An arginine on a loop of the target, an EVE domain-containing protein from Acidobacteriota, met three acidic side chains from the 68-residue minibinder that began this design run. Its neighbours in the site included several lysines and a patch of hydrophobic residues.

Target sequence: MNHWLVKEEPEKYPFDEFKKDKKTTWSKVKNYQARNNMREMKRGDMVLYYHSGKERQIVGLAKVTKGGYPSPEDDTWTWVDLSAGKKLKNPVTLKEIKALKMFSDFQLVTHSRLSVVPVKKKHFDKILAMAEKG

Starting binder: QEPTEAQLDALDLSWQILVDAEEAEGQEGGEQRMRQALERVRRILREAFPDGGLYYTYFYYYAYLFRR

Predicted structure:
Amino acid sequence: MNHWLVKEEPEKYPFDEFKKDKKTTWSKVKNYQARNNMREMKRGDMVLYYHSGKERQIVGLAKVTKGGYPSPEDDTWTWVDLSAGKKLKNPVTLKEIKALKMFSDFQLVTHSRLSVVPVKKKHFDKILAMAEKG
Amino acid sequence: QEPTEAQLDALDLSWQILVDAEEAEGQEGGEQRMRQALERVRRILREAFPDGGLYYTYFYYYAYLFRR
């Protein structure tokens, strides 16, 4: 089981809308590094949903229901199917993440333009703990 | 050590049971429904993962994700 983070603009597709839809196909990624990360996603992997733009915070969980597959529109690109999960009670901001040394190698911090990034298990677990204010 | 398709189906079912219970938790009876959902997921995953190590890994990870 691997862990990922996907970025989306809240004004285009907020997590609340994804949660109403229950499922979505992540089909608009046109960046080679992000595509290569999506090709590594497998059914059962966990996903953090990140609101980019002005919000800059992790707001919810999702699960990969279909791992990376060629876009039927153009097989240069890769699609992934996601199921919406829990909305975080306390969103975790990029500012809070940057304040902790343990995240210095986390690609949300080091690769600000990369819209699909891998998440180490230790980072995923810490983010969930921060979301609980535990 | 990759899960079988049947095991992945059990994980998908378990995920959806927990998501549905979490969405209802703010309503009357929500805590009882979450407890019932966790017990149902325990049975589903125990059956799908008869190897105790993988059962414990998946059950407790899902319980952790949906804990209060």

That arginine, Arg43, faced the binder's first helix, which also reached the target's Lys63 and Lys19 and laid Trp15 against its strands. The binder's third helix touched the target's Met1, Met46, Phe124 and Leu128.

All structures and effects here came from a predictive model rather than from measurement, and real binding may differ. Each mutant carried two substitutions in the binder and was compared with the working design, the best one up to that point.

## Glu22His and Gly26Asp

Glu22, in the first helix, formed a salt bridge with the target's Lys19 and rested against its Lys86, while Gly26 lay in a loop without steady target contact. The mutant was predicted to strengthen binding and became the working design. His22 kept the Lys86 contact but lost the bridge, and Asp26 made no lasting contact, so the contacts did not explain the gain.

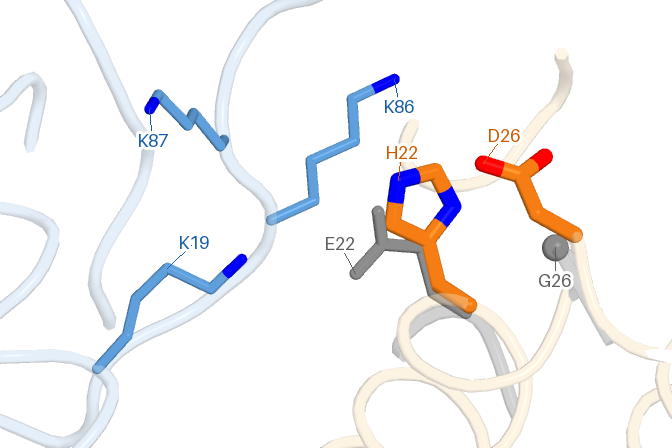
Glu22His and Gly26Asp with the target's Lys19, Lys86 and Lys87; in the close-ups, old side chains are gray, new ones orange and target residues blue. These views use one predicted model apiece and draw its polar contacts as dashes; the description keeps to bonds found in a majority of the models.

## His22Gln and Tyr58Asn

His22 lay against the target's Lys86, and Tyr58, in the third helix, against its Met1. Predicted binding weakened, and the pair was dropped. Gln22 still touched Lys86, but Asn58 hardly reached Met1, and the binder's Arg67 lost its contacts with the target's Lys86 and Glu132. Losing either ring may have loosened the packing.

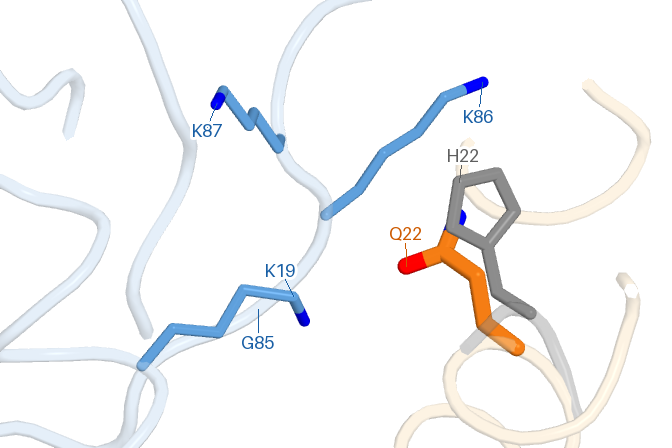
His22Gln beside the target's Lys19, Gly85, Lys86 and Lys87.

## Asp12Val and Leu65Thr

Asp12 bridged the target's Arg43 and Lys63. Leu65 sat against its Met46 and Phe124, with a backbone hydrogen bond to its Lys86. This mutant was predicted to weaken binding greatly and was discarded. The model could not place it reliably on the target. Valine cannot form salt bridges, and threonine is small and polar for a greasy patch, so either could have been responsible.

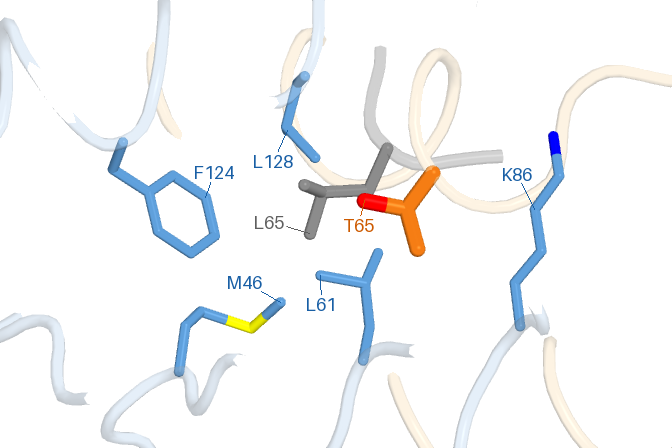
Leu65Thr with the target's Met46, Leu61, Lys86, Phe124 and Leu128.

## Leu8Phe and Tyr56Glu

Leu8, in the first helix, leaned on the target's Arg43; Tyr56, in the third, had no regular contact. Together the substitutions were predicted to strengthen binding, and both were kept. Phe8 stayed against Arg43, Glu56 remained out of contact, and the binder's Tyr62 gained a hydrogen bond to the target's Lys63. An aromatic face can pair well with arginine, though added negative charge near a basic site might also have helped.

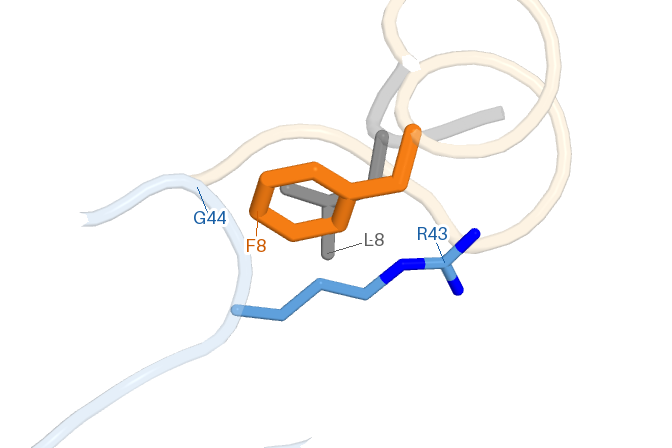
Leu8Phe next to the target's Arg43 and Gly44.

## Glu5Asn and Glu23Arg

These first-helix glutamates formed salt bridges, Glu5 with the target's Arg43 and Glu23 with its Lys19. Predicted binding became much weaker, so the working design stood. Asn5 only grazed Arg43. Arg23 touched Lys19 and hydrogen-bonded to its backbone, but brought positive charge close to the target's Lys22. Two lost bridges and that repulsion offered a likely explanation.

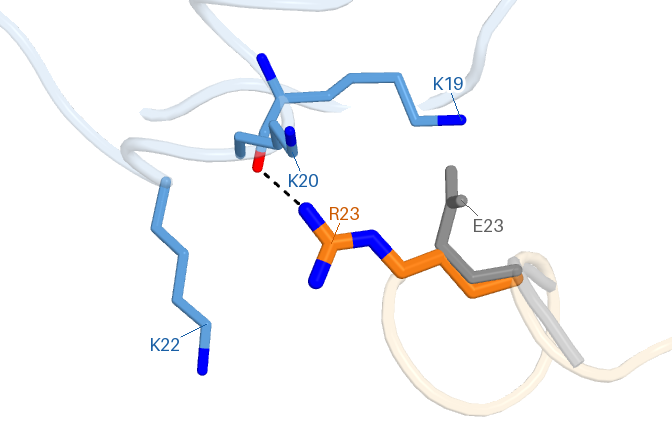
Glu23Arg among the target's Lys19, Lys20 and Lys22.

## Glu5Asp and Asp9Glu

Glu5 and Asp9, a helical turn apart, both paired with the target's Arg43. Exchanging them was predicted to weaken binding, and the swap was not kept. Both new side chains fell almost out of contact with Arg43. The net charge was unchanged, which suggested that the placement of each carboxylate mattered.

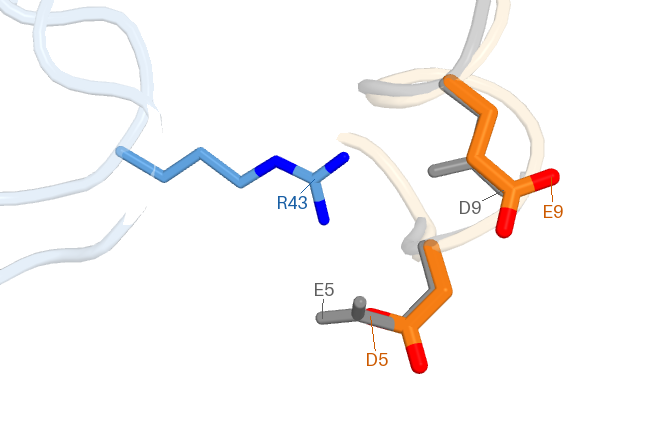
Glu5Asp and Asp9Glu around the target's Arg43.

## Gln16Ile and Tyr61Trp

Gln16 just brushed the target's Lys22, while Tyr61, in the third helix, touched its Met1 and Met46 and hydrogen-bonded to its His3. Predicted binding stayed about level, and neither substitution was adopted. Ile16 had no steady contact, Trp61 lay against the target's Met1 and Phe124, and the binder's Asp20 gained a bridge to Lys22. The new contacts may have offset those lost.

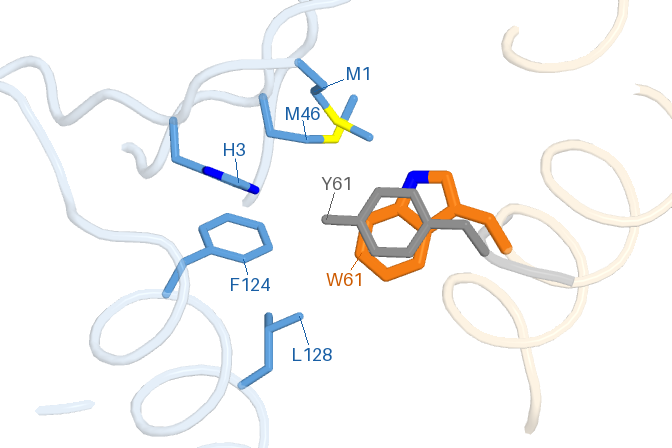
Tyr61Trp with the target's Met1, His3, Met46, Phe124 and Leu128.

## Glu23Asp and Tyr55Ala

Glu23 rested on the target's Lys19 and formed a salt bridge with it; Tyr55, in the third helix, had no stable contact. The pair was predicted to strengthen binding and entered the working design. Asp23 preserved the bridge, Ala55 stayed out of contact, and the binder's Tyr64 gained a hydrogen bond to the target's Asp125 and packing against its Leu128. A less flexible acid or a resettled third helix could each have contributed.

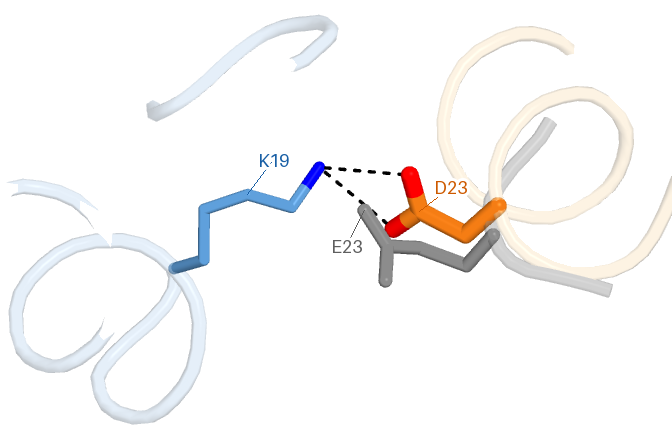
Glu23Asp facing the target's Lys19.

## Glu5Asp and Glu47Ala

By now Glu5 only skimmed the target's Arg43, and Glu47, in the second helix, had no steady contact. The model predicted little change in binding, and the working design was retained. Ala47 remained off the target. Asp5 formed a salt bridge with Arg43, perhaps adding little because the binder's Asp9 and Asp12 already engaged that charge.

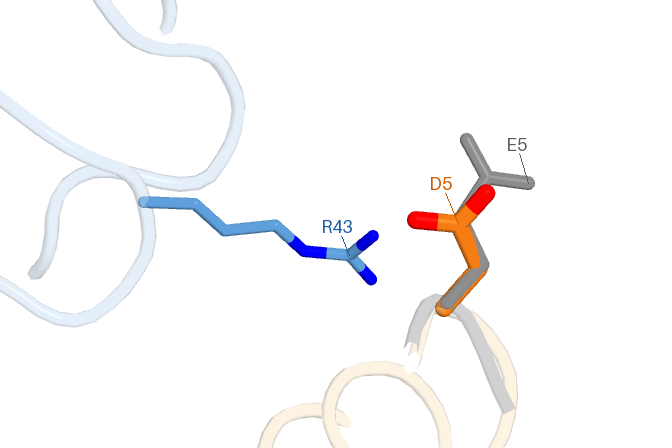
Glu5Asp near the target's Arg43.

## Glu5Asp and Leu13Glu

Glu5, with its faint contact to the target's Arg43, was changed alongside Leu13, a first-helix residue with no regular contact. Binding was predicted to hold steady, and the mutant was set aside. Asp5 again bridged Arg43 without evident benefit, while Glu13 found no partner.

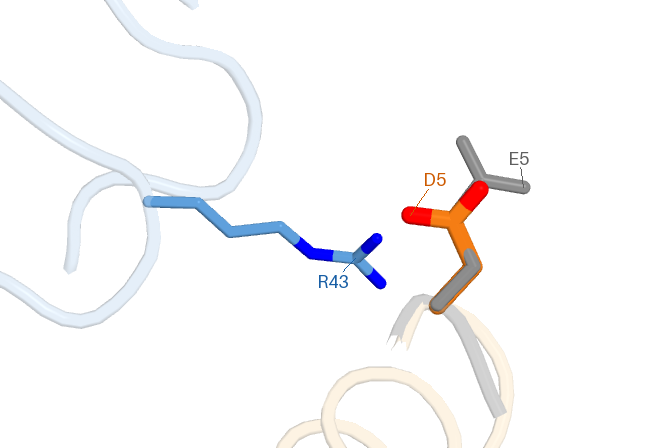
Glu5Asp alongside the target's Arg43.

## Thr57Ala and Tyr61Leu

In the third helix, Thr57 had no lasting contact, whereas Tyr61 touched the target's Met1, Met46 and His3. The substitutions left predicted binding much the same and were not carried forward. Ala57 stayed clear and Leu61 kept only Met1. The binder's Tyr64 also lost its contacts, and its Arg67 lost a hydrogen bond to the target's Lys86. The contacts did not explain why so much loss cost so little.

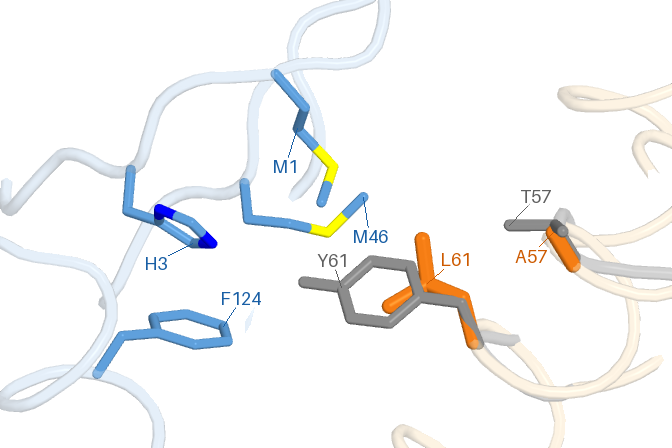
Thr57Ala and Tyr61Leu with the target's Met1, His3, Met46 and Phe124.

## Glu5Asp and Leu11Glu

Both first-helix residues made only glancing contact, Glu5 with the target's Arg43 and Leu11 with its Lys63. The mutant was predicted to weaken binding sharply and was dropped. Asp5 lost touch with the target, Glu11 made a backbone hydrogen bond with Lys63, and the binder's Arg68 came near the target's like-charged Lys89. Since Glu5Asp had been tolerated in two other pairings, Leu11Glu was the likelier cause, possibly by disturbing the binder's own packing.

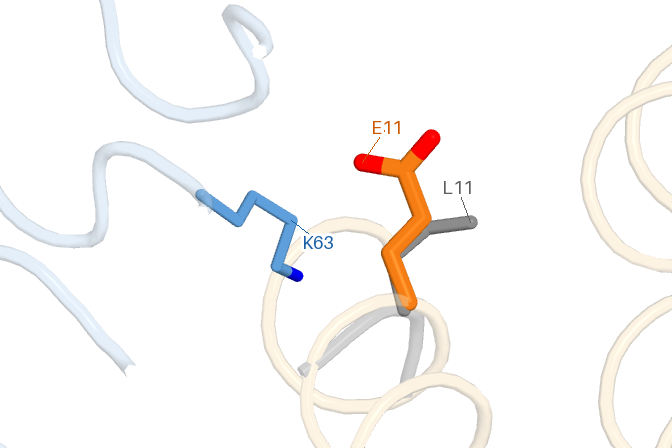
Leu11Glu beside the target's Lys63.

## Glu5Asp and Thr57Ala

Glu5 scarcely reached the target's Arg43, and Thr57 had no steady partner. No real shift in binding was predicted, so the working design remained. Asp5 and Ala57 were just as uninvolved, consistent with both positions lying outside the heart of the interface.

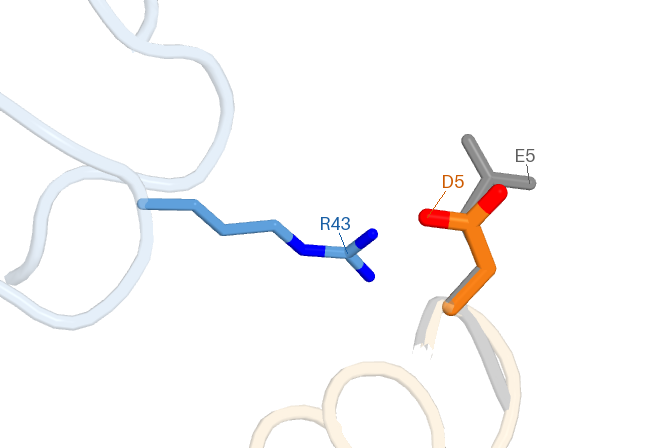
Glu5Asp with the target's Arg43.

## Glu5Asp and Ala24Gln

Glu5 lay at the fringe of the target's Arg43, and Ala24, at the other end of the first helix, had no stable contact. Predicted binding was essentially unchanged, and neither substitution was kept. Asp5 merely brushed Arg43 and Gln24 picked up nothing, which probably accounted for the flat result.

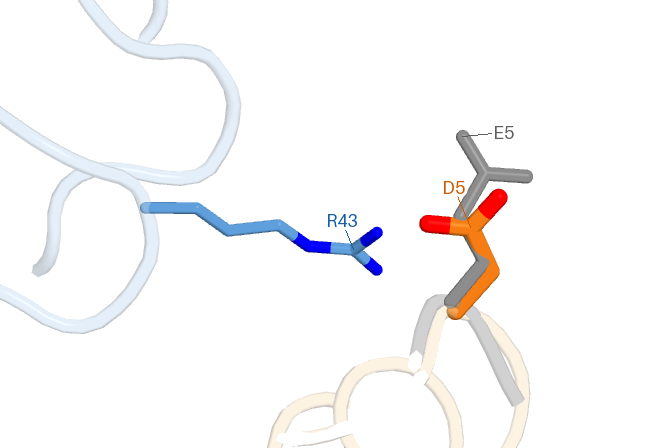
Glu5Asp and the target's Arg43.

## Asp23Tyr and Tyr62Trp

Asp23 held the salt bridge to the target's Lys19, while Tyr62, in the third helix, lightly touched its Met46 and Lys63. A large drop in binding was predicted, and the mutant was rejected. Tyr23 spread over the target's Lys19, Gly85 and Lys86, hydrogen-bonding to the backbone of its Gly85 and Lys87, and Trp62 pressed against Lys63. However, the bridge vanished, along with hydrogen bonds from the binder's Tyr64 and Arg67. Added bulk apparently could not replace them.

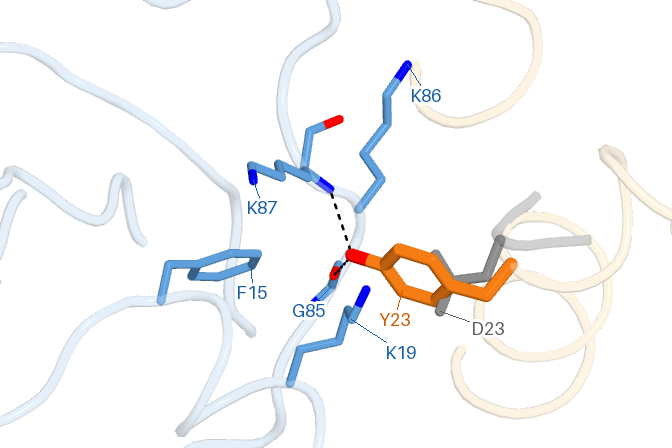
Asp23Tyr with the target's Phe15, Lys19, Gly85, Lys86 and Lys87.

## Glu5Met and Asp23Gln

Glu5 grazed the target's Arg43, and Asp23 paired with its Lys19. Removing both acids was predicted to weaken binding substantially, leaving the working design in place. Met5 remained marginal, Gln23 touched Lys19 without a salt bridge, and the binder's Tyr64 lost its contacts. Every mutant lacking an acid at position 23 had fared badly, pointing to that charge, although each carried a second substitution.

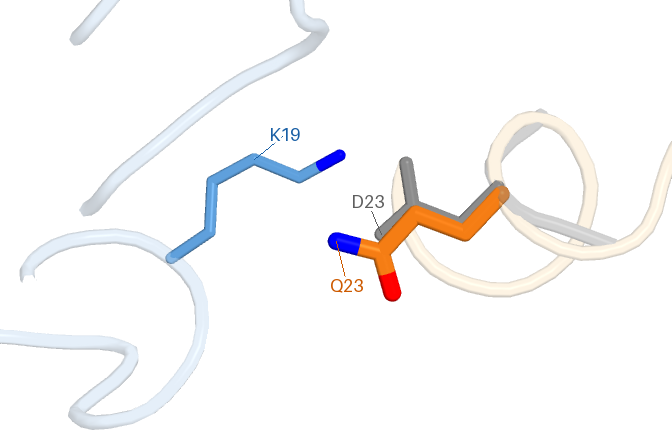
Asp23Gln opposite the target's Lys19.

## Asp12Asn and Val19Ile

In the first helix, Asp12 bridged the target's Arg43 and Lys63, and Val19 sat against its Gly85. Predicted binding fell steeply, and the pair was discarded. Ile19 still touched Gly85, but Asn12 managed only a hydrogen bond to Lys63, and the binder's Asp9 lost its own bridge to Arg43. Neutralizing position 12 probably undid the charge network, though crowding by isoleucine could not be excluded.

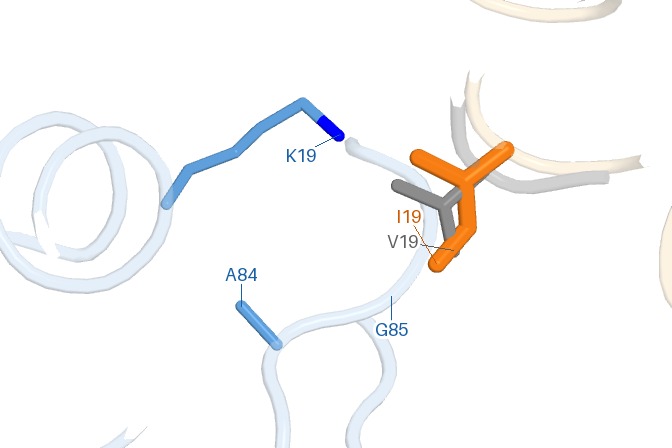
Val19Ile with the target's Lys19, Ala84 and Gly85.

## Trp15Gly and Tyr61Asp

Trp15 covered the target's Met46, Leu61, Ala62, Lys63, Ala84 and Gly85, hydrogen-bonding to its Ser83 and the backbone of its Ala84. Tyr61 touched the target's Met1, Met46 and His3. The mutant was predicted to weaken binding severely and was not kept. No trustworthy bound arrangement emerged. Glycine removed a broad anchor and tends to destabilize helices, while aspartate put charge beside methionines; either could have done the damage.

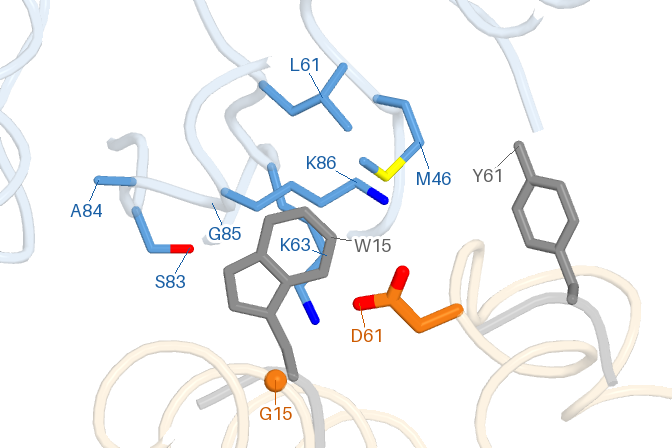
Trp15Gly and Tyr61Asp with the target's Met46, Leu61, Lys63, Ser83, Ala84, Gly85 and Lys86.

## The design and its target

The best design overall came from the Glu23Asp and Tyr55Ala mutant, which also carried Glu22His, Gly26Asp, Leu8Phe and Tyr56Glu. It was predicted to bind far more strongly than the starting binder, with a confidently modelled interface.

Final binder: QEPTEAQFDALDLSWQILVDAHDAEDQEGGEQRMRQALERVRRILREAFPDGGLAETYFYYYAYLFRR

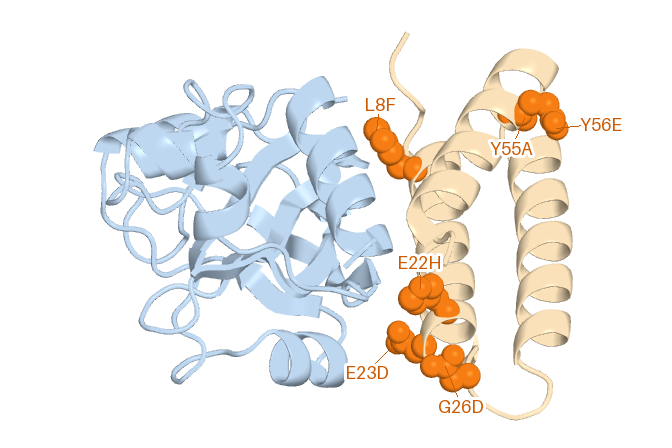
The whole final complex, with the target pale blue, the binder pale orange and side chains that differ from the start as orange spheres.

The predictions favored a hydrophobic center flanked by well-placed acids. At the center, the binder's Trp15 covered the target's strands around Met46, and its Leu65 met the target's Met46, Leu61 and Phe124. Binder position 61 accepted tyrosine, tryptophan or leucine against the target's Met1. On the flanks, the favored binder residues were Asp9 and Asp12 for the target's Arg43, with Asp12 also reaching Lys63, and an acid at position 23 for its Lys19. The best design also set Phe8 against the target's Arg43 and His22 against its Lys86, while an extra bridge from position 5 brought no evident gain.

With the caution that substitutions always came in pairs, the predictions argued against removing the acid at binder position 12 or 23, putting positive charge near the target's lysines, charging position 11, or trading the hydrophobic anchors for small or polar residues.